Substitutions in a helical minibinder against beta-phosphoglucomutase

The chemical problem at this site is that most of it is polar. A phenylalanine and a few small nonpolar side chains sit among serines, glutamates and lysines, so a binder has to cover the greasy parts while accommodating charges of both signs. The target is beta-phosphoglucomutase from Adhaeribacter, possibly just one domain of it, and the binder has 91 residues. Nothing here has been tested at the bench: structures and binding outcomes alike are computed.

Target sequence: MKEKFAVIFDMDGVIIDSNPYHKEAWLQFAEKYNVELKEEEVPEKIFGKTNTTALRDVFQKEFSPEENFKMGEEKEAIYRELHGKEMVPITGFREFIQMLKDNGIPMAVATNAPVSNVDFIMEKTGLRHYFDVVIDASSVKHGKPDPEIYLKSAEKLGVPSQHCIVMEDSVPGAEAGIRAGMKVVAITTSHSKEELNHTDLVIDGYEELSMEKLISLFD

Starting binder sequence: QKSKKEKEREKLLELLDFYYQMFVEMFQEYLEEYGDAEDVKEIAEEAFEALKEVIKEEYKEKNPGKDEGYLQEFLKVVEEYFEQKLEELLQ

Backbone model:
């Protein structure tokens, strides 16, 4: 039974409900640079995108790669200051990964986030020891929706792609999982069920999942 | 004394990792822009050359009065640090 599948988690919107804090961080960052960013624009310009893409869309210009990196890290430092004051996992997540661990299910994290955020979140939540593999943005050539990060995660776990379940909350992330040939369970943290209905299962919370439900994805 | 030496090592590793993360972002941007037209290894070399120019400027700014020998030794340390990480990235 346990040798039949593994679970690979996105981080933002899956482990922690970080998007409200990323939204605020971007609003503060844009204000610092006297650039207009409307709250209603944030989902389109920011969520699910790399910092380089978000910087271009928010500032409406191209930056050098050095500038993109340094400005991105500046914004992420604002995010970490904001979310660090009250960081907790999404309701039910800790119980869910404990269930997976108790059943011997291998687990990975695969995120477009920089290593600085991964290290921060894992330290604040104390959850790193649950994951056999943790892959951040710097470990792949192409970010989501490219399947590379999920394929590399499966490789490092030693589990075939068709035996992996991806947990995602974003359209680009779900696409990456589908293109990797994996089962995709989407959680409605940041997107509606309608936006995520092309995945194998859509949930509103981790309490909807059980070992039986996960196994049924492979029927 | 051991604590001081350990702090210096930790600062060095933090700096090396900072530059590696910058390198990867440069590489990913170049790859996205023209990776279909160029070899992945050549794009990585181009990104590394661009990073080395950044390192040279920052090193000279932070280490005034040090000769070029120290800069070249630092660049060699950077190359060695990157080598292990790059093998995994480029697979």
């Amino acid at each position: 039974m346990k040798e039949k599948f593994a679970v690979i988690f996105d981080m933002d919107g899956v482990i922690i409900d970080s998007n409200p804090y990323h939204k605020e961080a971007w609003l503060q960052f844009a204000e610092k640079y006297n650039v207009e960013l409307k709250e209603e624009e944030v989902p389109e310009k920011i969520f699910g995108k790399t910092n380089t893409t978000a910087l271009r869309d928010v500032f409406q210009k191209e930056f050098s790669p050095e500038e993109n990196f340094k400005m991105g890290e500046e914004k992420e430092a604002i995010y970490r200051e904001l979310h660090g004051k009250e960081m907790v996992p999404i309701t039910g997540f800790r119980e869910f990964i404990q269930m997976l661990k108790d059943n011997g299910i291998p687990m990975a994290v695969a995120t477009n986030a920089p290593v600085s955020n991964v290290d921060f979140i894992m330290e604040k939540t104390g959850l790193r020891h649950y994951f056999d593999v943790v892959i951040d943005a710097s470990s792949v050539k192409h970010g989501k929706p490219d399947p590379e990060i999920y394929l590399k995660s499966a490789e490092k776990l030693g589990v075939p792609s068709q035996h992996c379940i991806v947990m995602e909350d974003s359209v680009p992330g779900a696409e990456a999982g589908i293109r990797a040939g994996m089962k995709v369970v989407a959680i409605t943290t940041s997107h509606s069920k309608e936006e995520l209905n092309h995945t194998d299962l859509v949930i509103d919370g981790y309490e909807e999942l059980s070992m039986e439900k996960l196994i049924s994805l492979f029927d | 004394q051991k604590s001081k030496k350990e702090k210096e090592r930790e600062k060095l590793l933090e700096l090396l990792d900072f530059y590696y993360q910058m390198f990867v972002e440069m590489f990913q941007e170049y790859l996205e822009e023209y990776g279909d037209a160029e070899d992945v290894k050549e794009i990585a070399e181009e990104a590394f050359e661009a990073l080395k120019e950044v390192i040279k400027e920052e090193y000279k700014e932070k280490n005034p009065g040090k000769d070029e020998g120290y800069l070249q030794e630092f660049l060699k340390v950077v190359e060695e640090y990157f080598e292990q990480k790059l093998e995994e990235l480029l697979q």

The binder's first helix runs from the target's Pro65 and Phe69 across to its Ser138 to His142 stretch. The second helix faces target Glu66 and Lys70, and the third reaches target Ser139 to Lys141 and Lys156. Every substitution is in the binder, and each mutant is compared with the baseline, meaning the best design so far.

The first mutant has glutamine in place of Glu88 and valine in place of Leu90, and it underperforms in silico. Glu88, on the third helix, forms a salt bridge with target Lys156, whereas neutral glutamine only brushes target Lys152. Position 90 grazes target Lys141 either way. The lost charge pair is the likelier cause, though the substitutions are not tested separately.

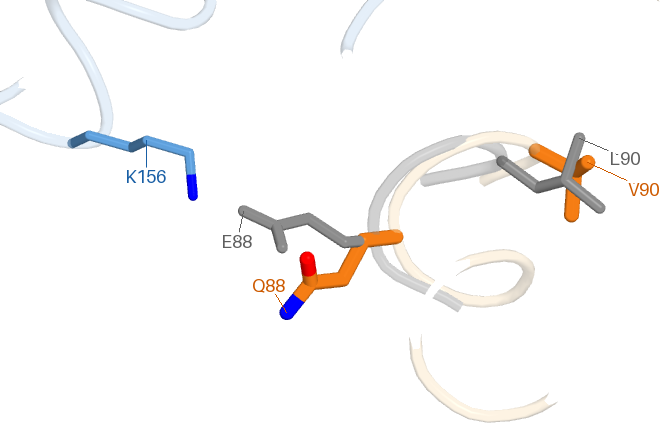
Glutamine in place of Glu88 and valine in place of Leu90, shown with target Lys156; in the close-ups, old side chains are gray, new ones orange and target residues blue. In every panel, a dashed line is a polar contact in that particular model; some don't hold up in repeat predictions, and the text doesn't count them.

With phenylalanine in place of Gln21 and arginine in place of Val54, the design is expected to be a much weaker binder. Gln21, on the first helix, lies against target Phe69 and Val115 and hydrogen bonds to Ser138, while Val54, on the second, rests on target Glu66. The mutant has no reliable docked arrangement. Phenylalanine cannot make that hydrogen bond and arginine is far longer than valine, so either could be responsible.

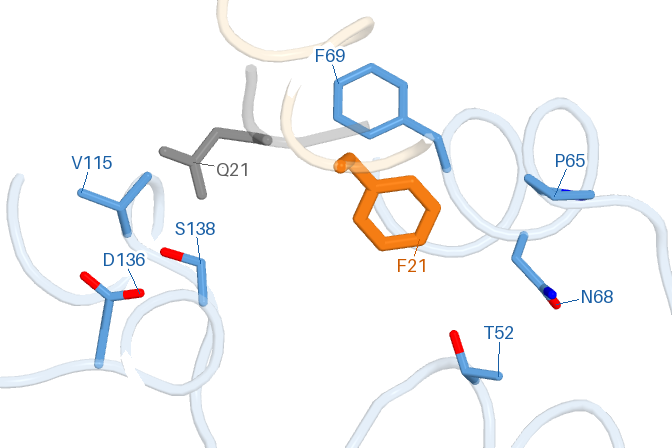
Phenylalanine in place of Gln21, with surrounding target residues including Phe69, Val115 and Ser138.

Arginine in place of Glu57, on the second helix, outperforms the baseline in silico. The glutamate has no consistent partner, but arginine forms a salt bridge with target Glu66. It also comes near target Lys70, a repulsion that the new pairing apparently outweighs. Arg57 is carried forward.

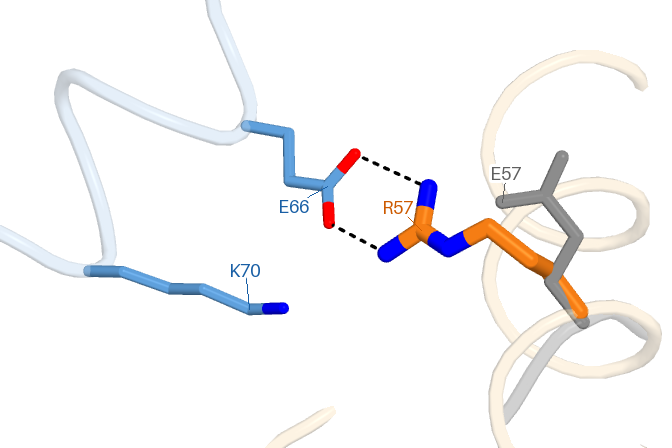
Arginine in place of Glu57, with target Glu66 and Lys70.

Alanine in place of Val54 underperforms badly in silico. Valine's branched side chain sits against target Glu66, and once it is trimmed to a methyl group the binder cannot be placed with confidence. As this is the only substitution, valine's bulk evidently matters, perhaps for supporting the binder's helices as well as touching the target.

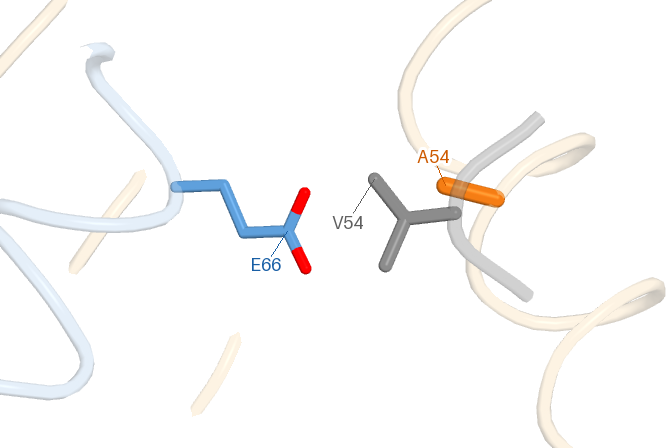
Alanine in place of Val54, overlaid on the earlier design's pose, with target Glu66.

Tyrosine in place of Phe18, together with glutamate in place of Lys41, gives what is expected to be a far weaker binder. In the baseline, Phe18 on the first helix meets target Phe69, and Lys41 on the second has no lasting target contact. No dependable complex emerges for the mutant, and the contacts do not reveal whether the added hydroxyl, the charge reversal or their combination is to blame.

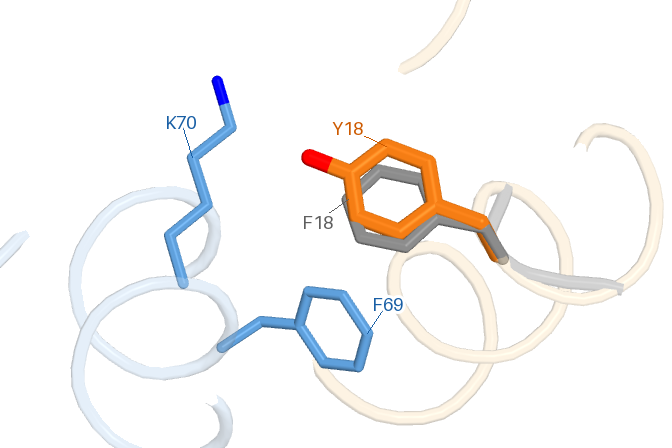
Tyrosine in place of Phe18, overlaid on the earlier design's pose, with target Phe69 and Lys70.

The next mutant carries asparagine in place of Glu25 and arginine in place of Val54, and it underperforms by a wide margin in silico. Glu25, on the first helix, hydrogen bonds to target Thr52 and lies against Phe69, which the shorter asparagine may struggle to reach. The docking becomes uncertain, but since Val54 is also gone, this says little about position 25 alone.

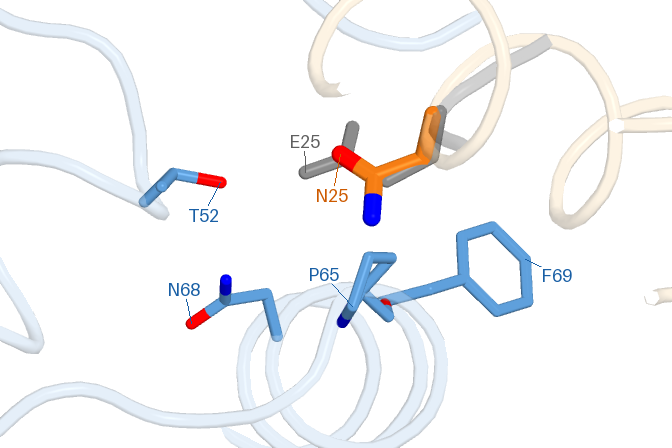
Asparagine in place of Glu25, overlaid on the earlier design's pose, with target Thr52, Pro65, Asn68 and Phe69.

Putting alanine in place of both Met22 and Leu89 is expected to make a much weaker binder. Met22, on the first helix, covers target Phe69 and Lys70, and Leu89, on the third, covers target Ser139 and Val140. Stripping nonpolar surface from both ends of the interface plausibly explains why no convincing complex remains, although the share of each is unknown.

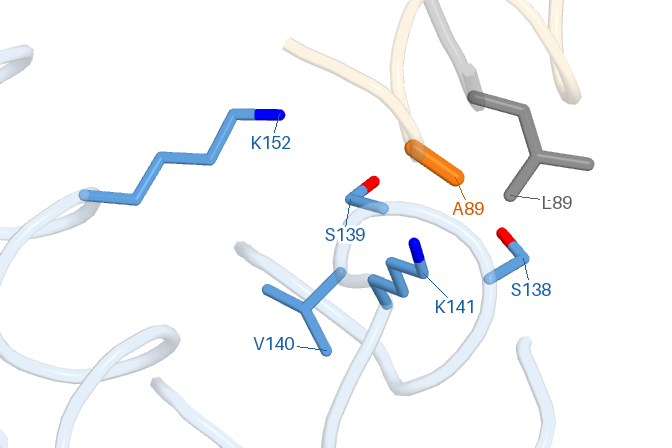
Alanine in place of Leu89, with target Ser138 to Lys141 and Lys152.

A mutant with isoleucine in place of Leu31 and glutamate in place of Arg57 also underperforms heavily in silico. Leu31, on the first helix, leans on target Lys141 and His142, and Arg57 pairs with target Glu66. The mutant's position on the target is unresolved. Reverting position 57 gives up the salt bridge, but the starting design docks with glutamate there, so isoleucine's branching near the backbone may add to the damage.

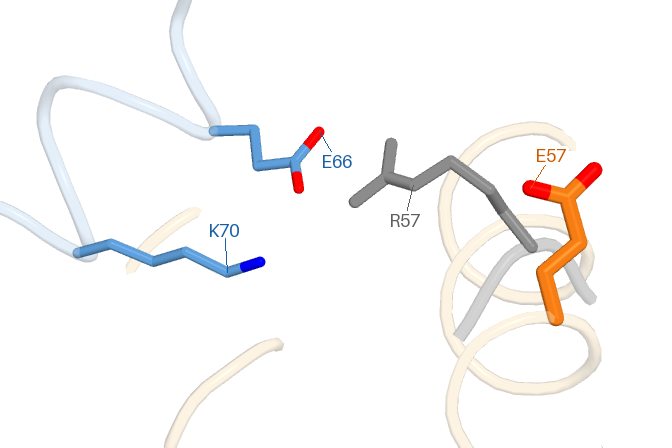
Glutamate in place of Arg57, overlaid on the earlier design's pose, with target Glu66 and Lys70.

With tyrosine in place of Gln28 and lysine in place of Leu89, a far weaker binder is expected. Gln28, on the first helix, hydrogen bonds to the backbone of target Ala137 and Val140. Tyrosine lies along target Ser138 to Lys141 without making those bonds, and Lys89 bonds to the target's Ser138 backbone but leaves Val140. Binder Phe27, Leu31 and Glu88 lose their respective contacts with target Lys141, His142 and Lys156. A new contact between binder Tyr30 and target Pro65 apparently cannot compensate.

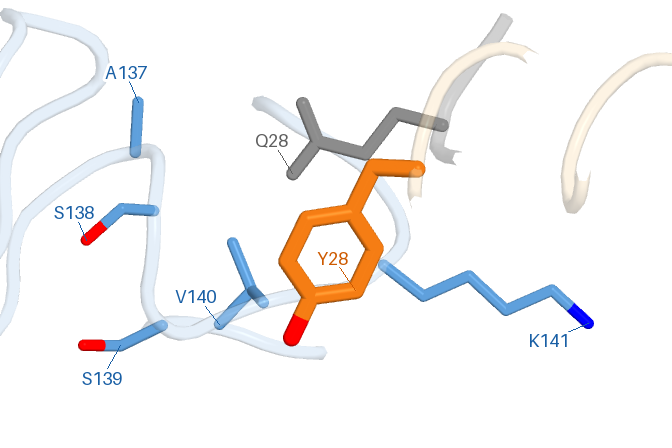
Tyrosine in place of Gln28, with target Ala137 to Lys141.

Tryptophan in place of Gln28, with aspartate in place of Glu58, underperforms severely in silico. Tryptophan bonds to the target's Ser138 backbone and touches Val140 and Lys141, but glutamine's backbone bonds are gone. Binder Phe27 again leaves target Lys141, and binder Glu29 loses its hydrogen bonds to target Thr52 and Asn68. Asp58, on the second helix, keeps the salt bridge to target Lys70, which points toward the large ring at 28 displacing the first helix, without proving it.

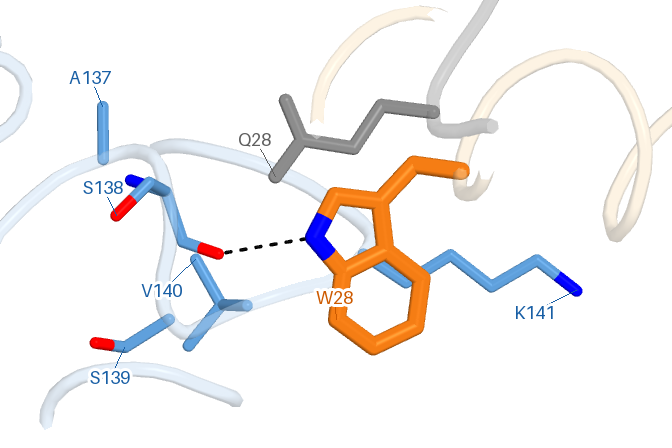
Tryptophan in place of Gln28, with target Ala137 to Lys141.

The design with glutamate in place of Lys11 and tryptophan in place of Met26, both on the first helix, is expected to be a much weaker binder. Lys11 makes no steady contact, while flexible Met26 fits against target Pro65 and Glu66. No trustworthy binding mode is found. A rigid indole may be too large here, though the charge reversal could also contribute.

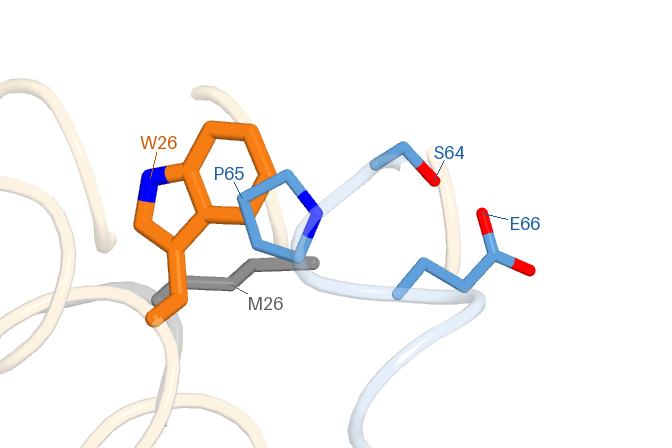
Tryptophan in place of Met26, overlaid on the earlier design's pose, with target Ser64, Pro65 and Glu66.

Phenylalanine in place of Leu89 underperforms in silico. The ring keeps leucine's contacts with target Ser139 and Val140, and the residue now also touches Lys141 and bonds to it through the binder backbone. The contacts do not explain the result, a reminder that touching more of the target need not mean fitting it better.

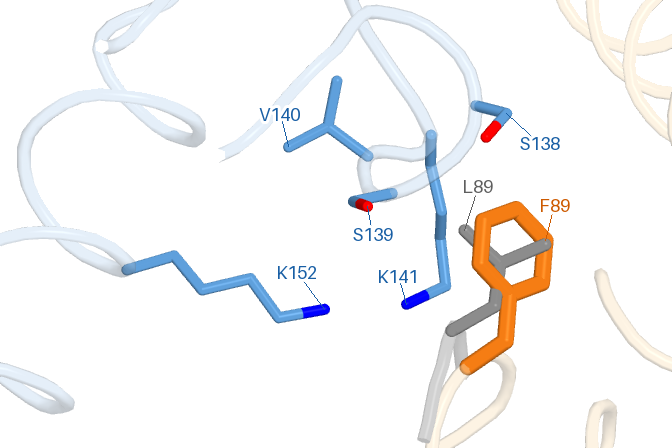
Phenylalanine in place of Leu89, with target Ser138 to Lys141 and Lys152.

Glutamate in place of Gln21 is expected to yield a far weaker binder. The side chain barely changes shape, yet the docking becomes unreliable. Glutamine can donate a hydrogen bond to target Ser138 and stays neutral against Phe69 and Val115. A carboxylate would probably be costly to bury there, especially with target Glu73 and Asp136 in the neighborhood.

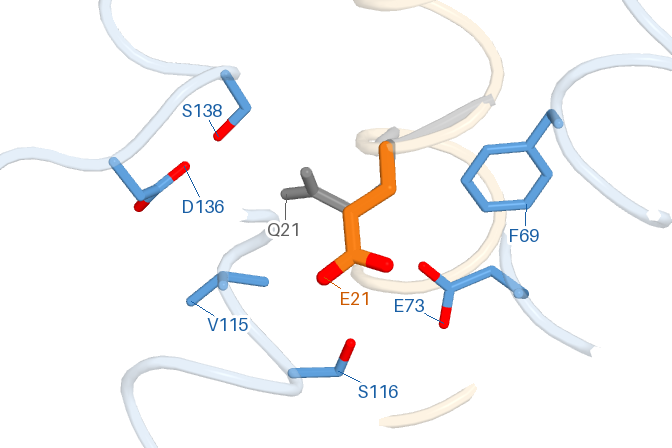
Glutamate in place of Gln21, overlaid on the earlier design's pose, with target residues including Phe69, Glu73, Val115, Asp136 and Ser138.

Tyrosine in place of Phe18, this time with aspartate in place of Glu88, is expected to make a stronger binder. Tyr18 meets target Phe69 just as phenylalanine does. Asp88 keeps the salt bridge to target Lys156 and adds both a salt bridge and a backbone hydrogen bond to Lys152, while binder Leu89 picks up target Lys141. The new contacts suggest aspartate is the useful change, though it is not isolated. Tyrosine is evidently acceptable here, which casts suspicion on Glu41 in the earlier pairing. Both Tyr18 and Asp88 join the baseline.

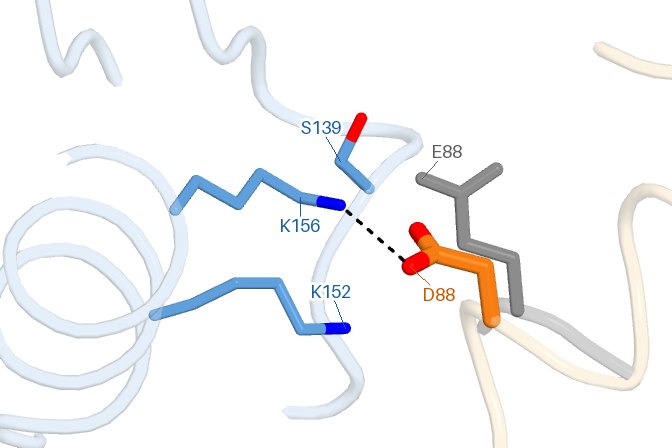
Aspartate in place of Glu88, with target Ser139, Lys152 and Lys156.

With tyrosine in place of Gln21 and isoleucine in place of Met22, the mutant underperforms markedly in silico. Tyr21 still touches target Phe69, Val115 and Ser138, but the hydrogen bond disappears, and Ile22 trades target Lys70 for Glu66. Binder Met26 loses target Glu66, and the third helix gives up its Lys152 salt bridge and Leu89's contact with target Lys141. Neither substitution can be blamed alone, although every replacement of Gln21 tried is consistent with a need for its neutral amide.

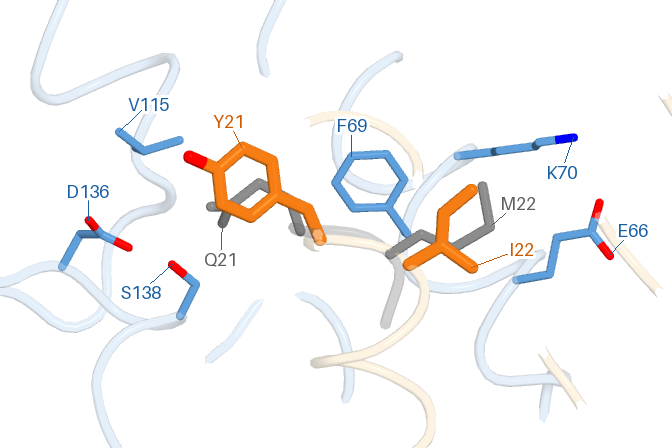
Tyrosine in place of Gln21 and isoleucine in place of Met22, with target residues including Glu66, Phe69, Lys70, Val115 and Ser138.

Tryptophan in place of Tyr20, on the first helix, performs about level with the baseline in silico. Tyrosine only skims target Ser138, whereas tryptophan hydrogen bonds to its backbone. However, binder Gln21 loses its bond to that serine and binder Asp88 its salt bridge to target Lys152, so gains and losses seem to cancel. Tyr20 stays.

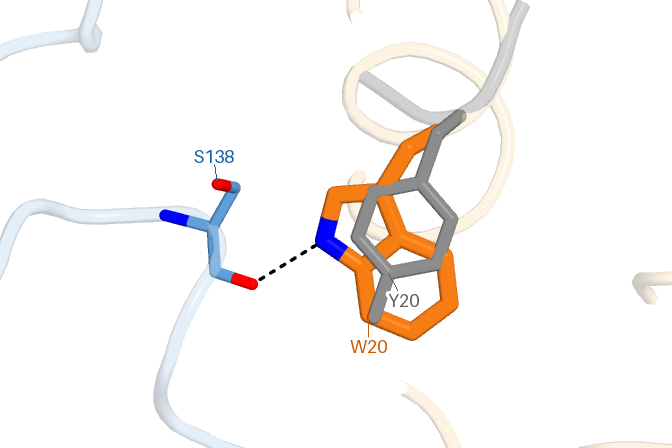
Tryptophan in place of Tyr20, with target Ser138.

The best design overall carries Tyr18, Arg57 and Asp88. Its interface is modelled with confidence, and it is expected to be a much stronger binder than the starting design.

Final binder sequence: QKSKKEKEREKLLELLDYYYQMFVEMFQEYLEEYGDAEDVKEIAEEAFEALKEVIKREYKEKNPGKDEGYLQEFLKVVEEYFEQKLEDLLQ

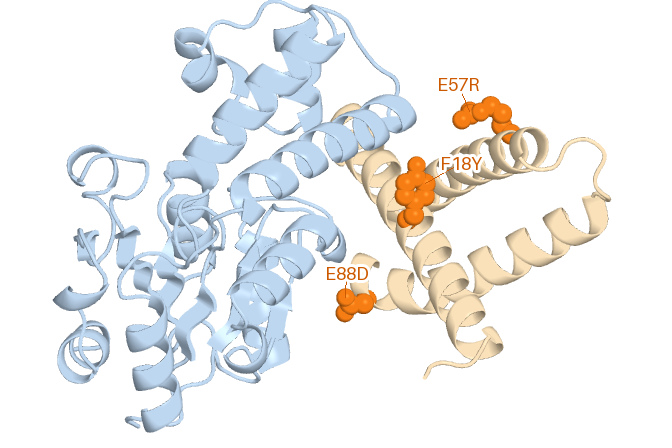
The final complex, with the target pale blue, the binder pale orange and the side chains that differ from the start as orange spheres.

For this target, the predictions favor a closely fitted first helix with complementary charges on the other two. Around the target's Pro65 to Lys70, that means an aromatic residue at binder position 18, valine at 54 and, on less direct evidence, methionines at 22 and 26. Neutral glutamine at 21 serves target Ser138, glutamine at 28 reaches the target's loop backbone, and glutamates at 25 and 29 bond to target Thr52. Binder Phe27, Leu31 and Leu89 cover the target's Ser139 to His142 stretch. The favored charges are arginine at 57 for target Glu66, an acid at 58 for Lys70, and aspartate at 88 for Lys152 and Lys156. The predictions argue against a charge at 21, a smaller side chain at 54 and phenylalanine at 89, and, from paired substitutions only, against large rings at 21, 26 or 28 and a neutral residue at 88.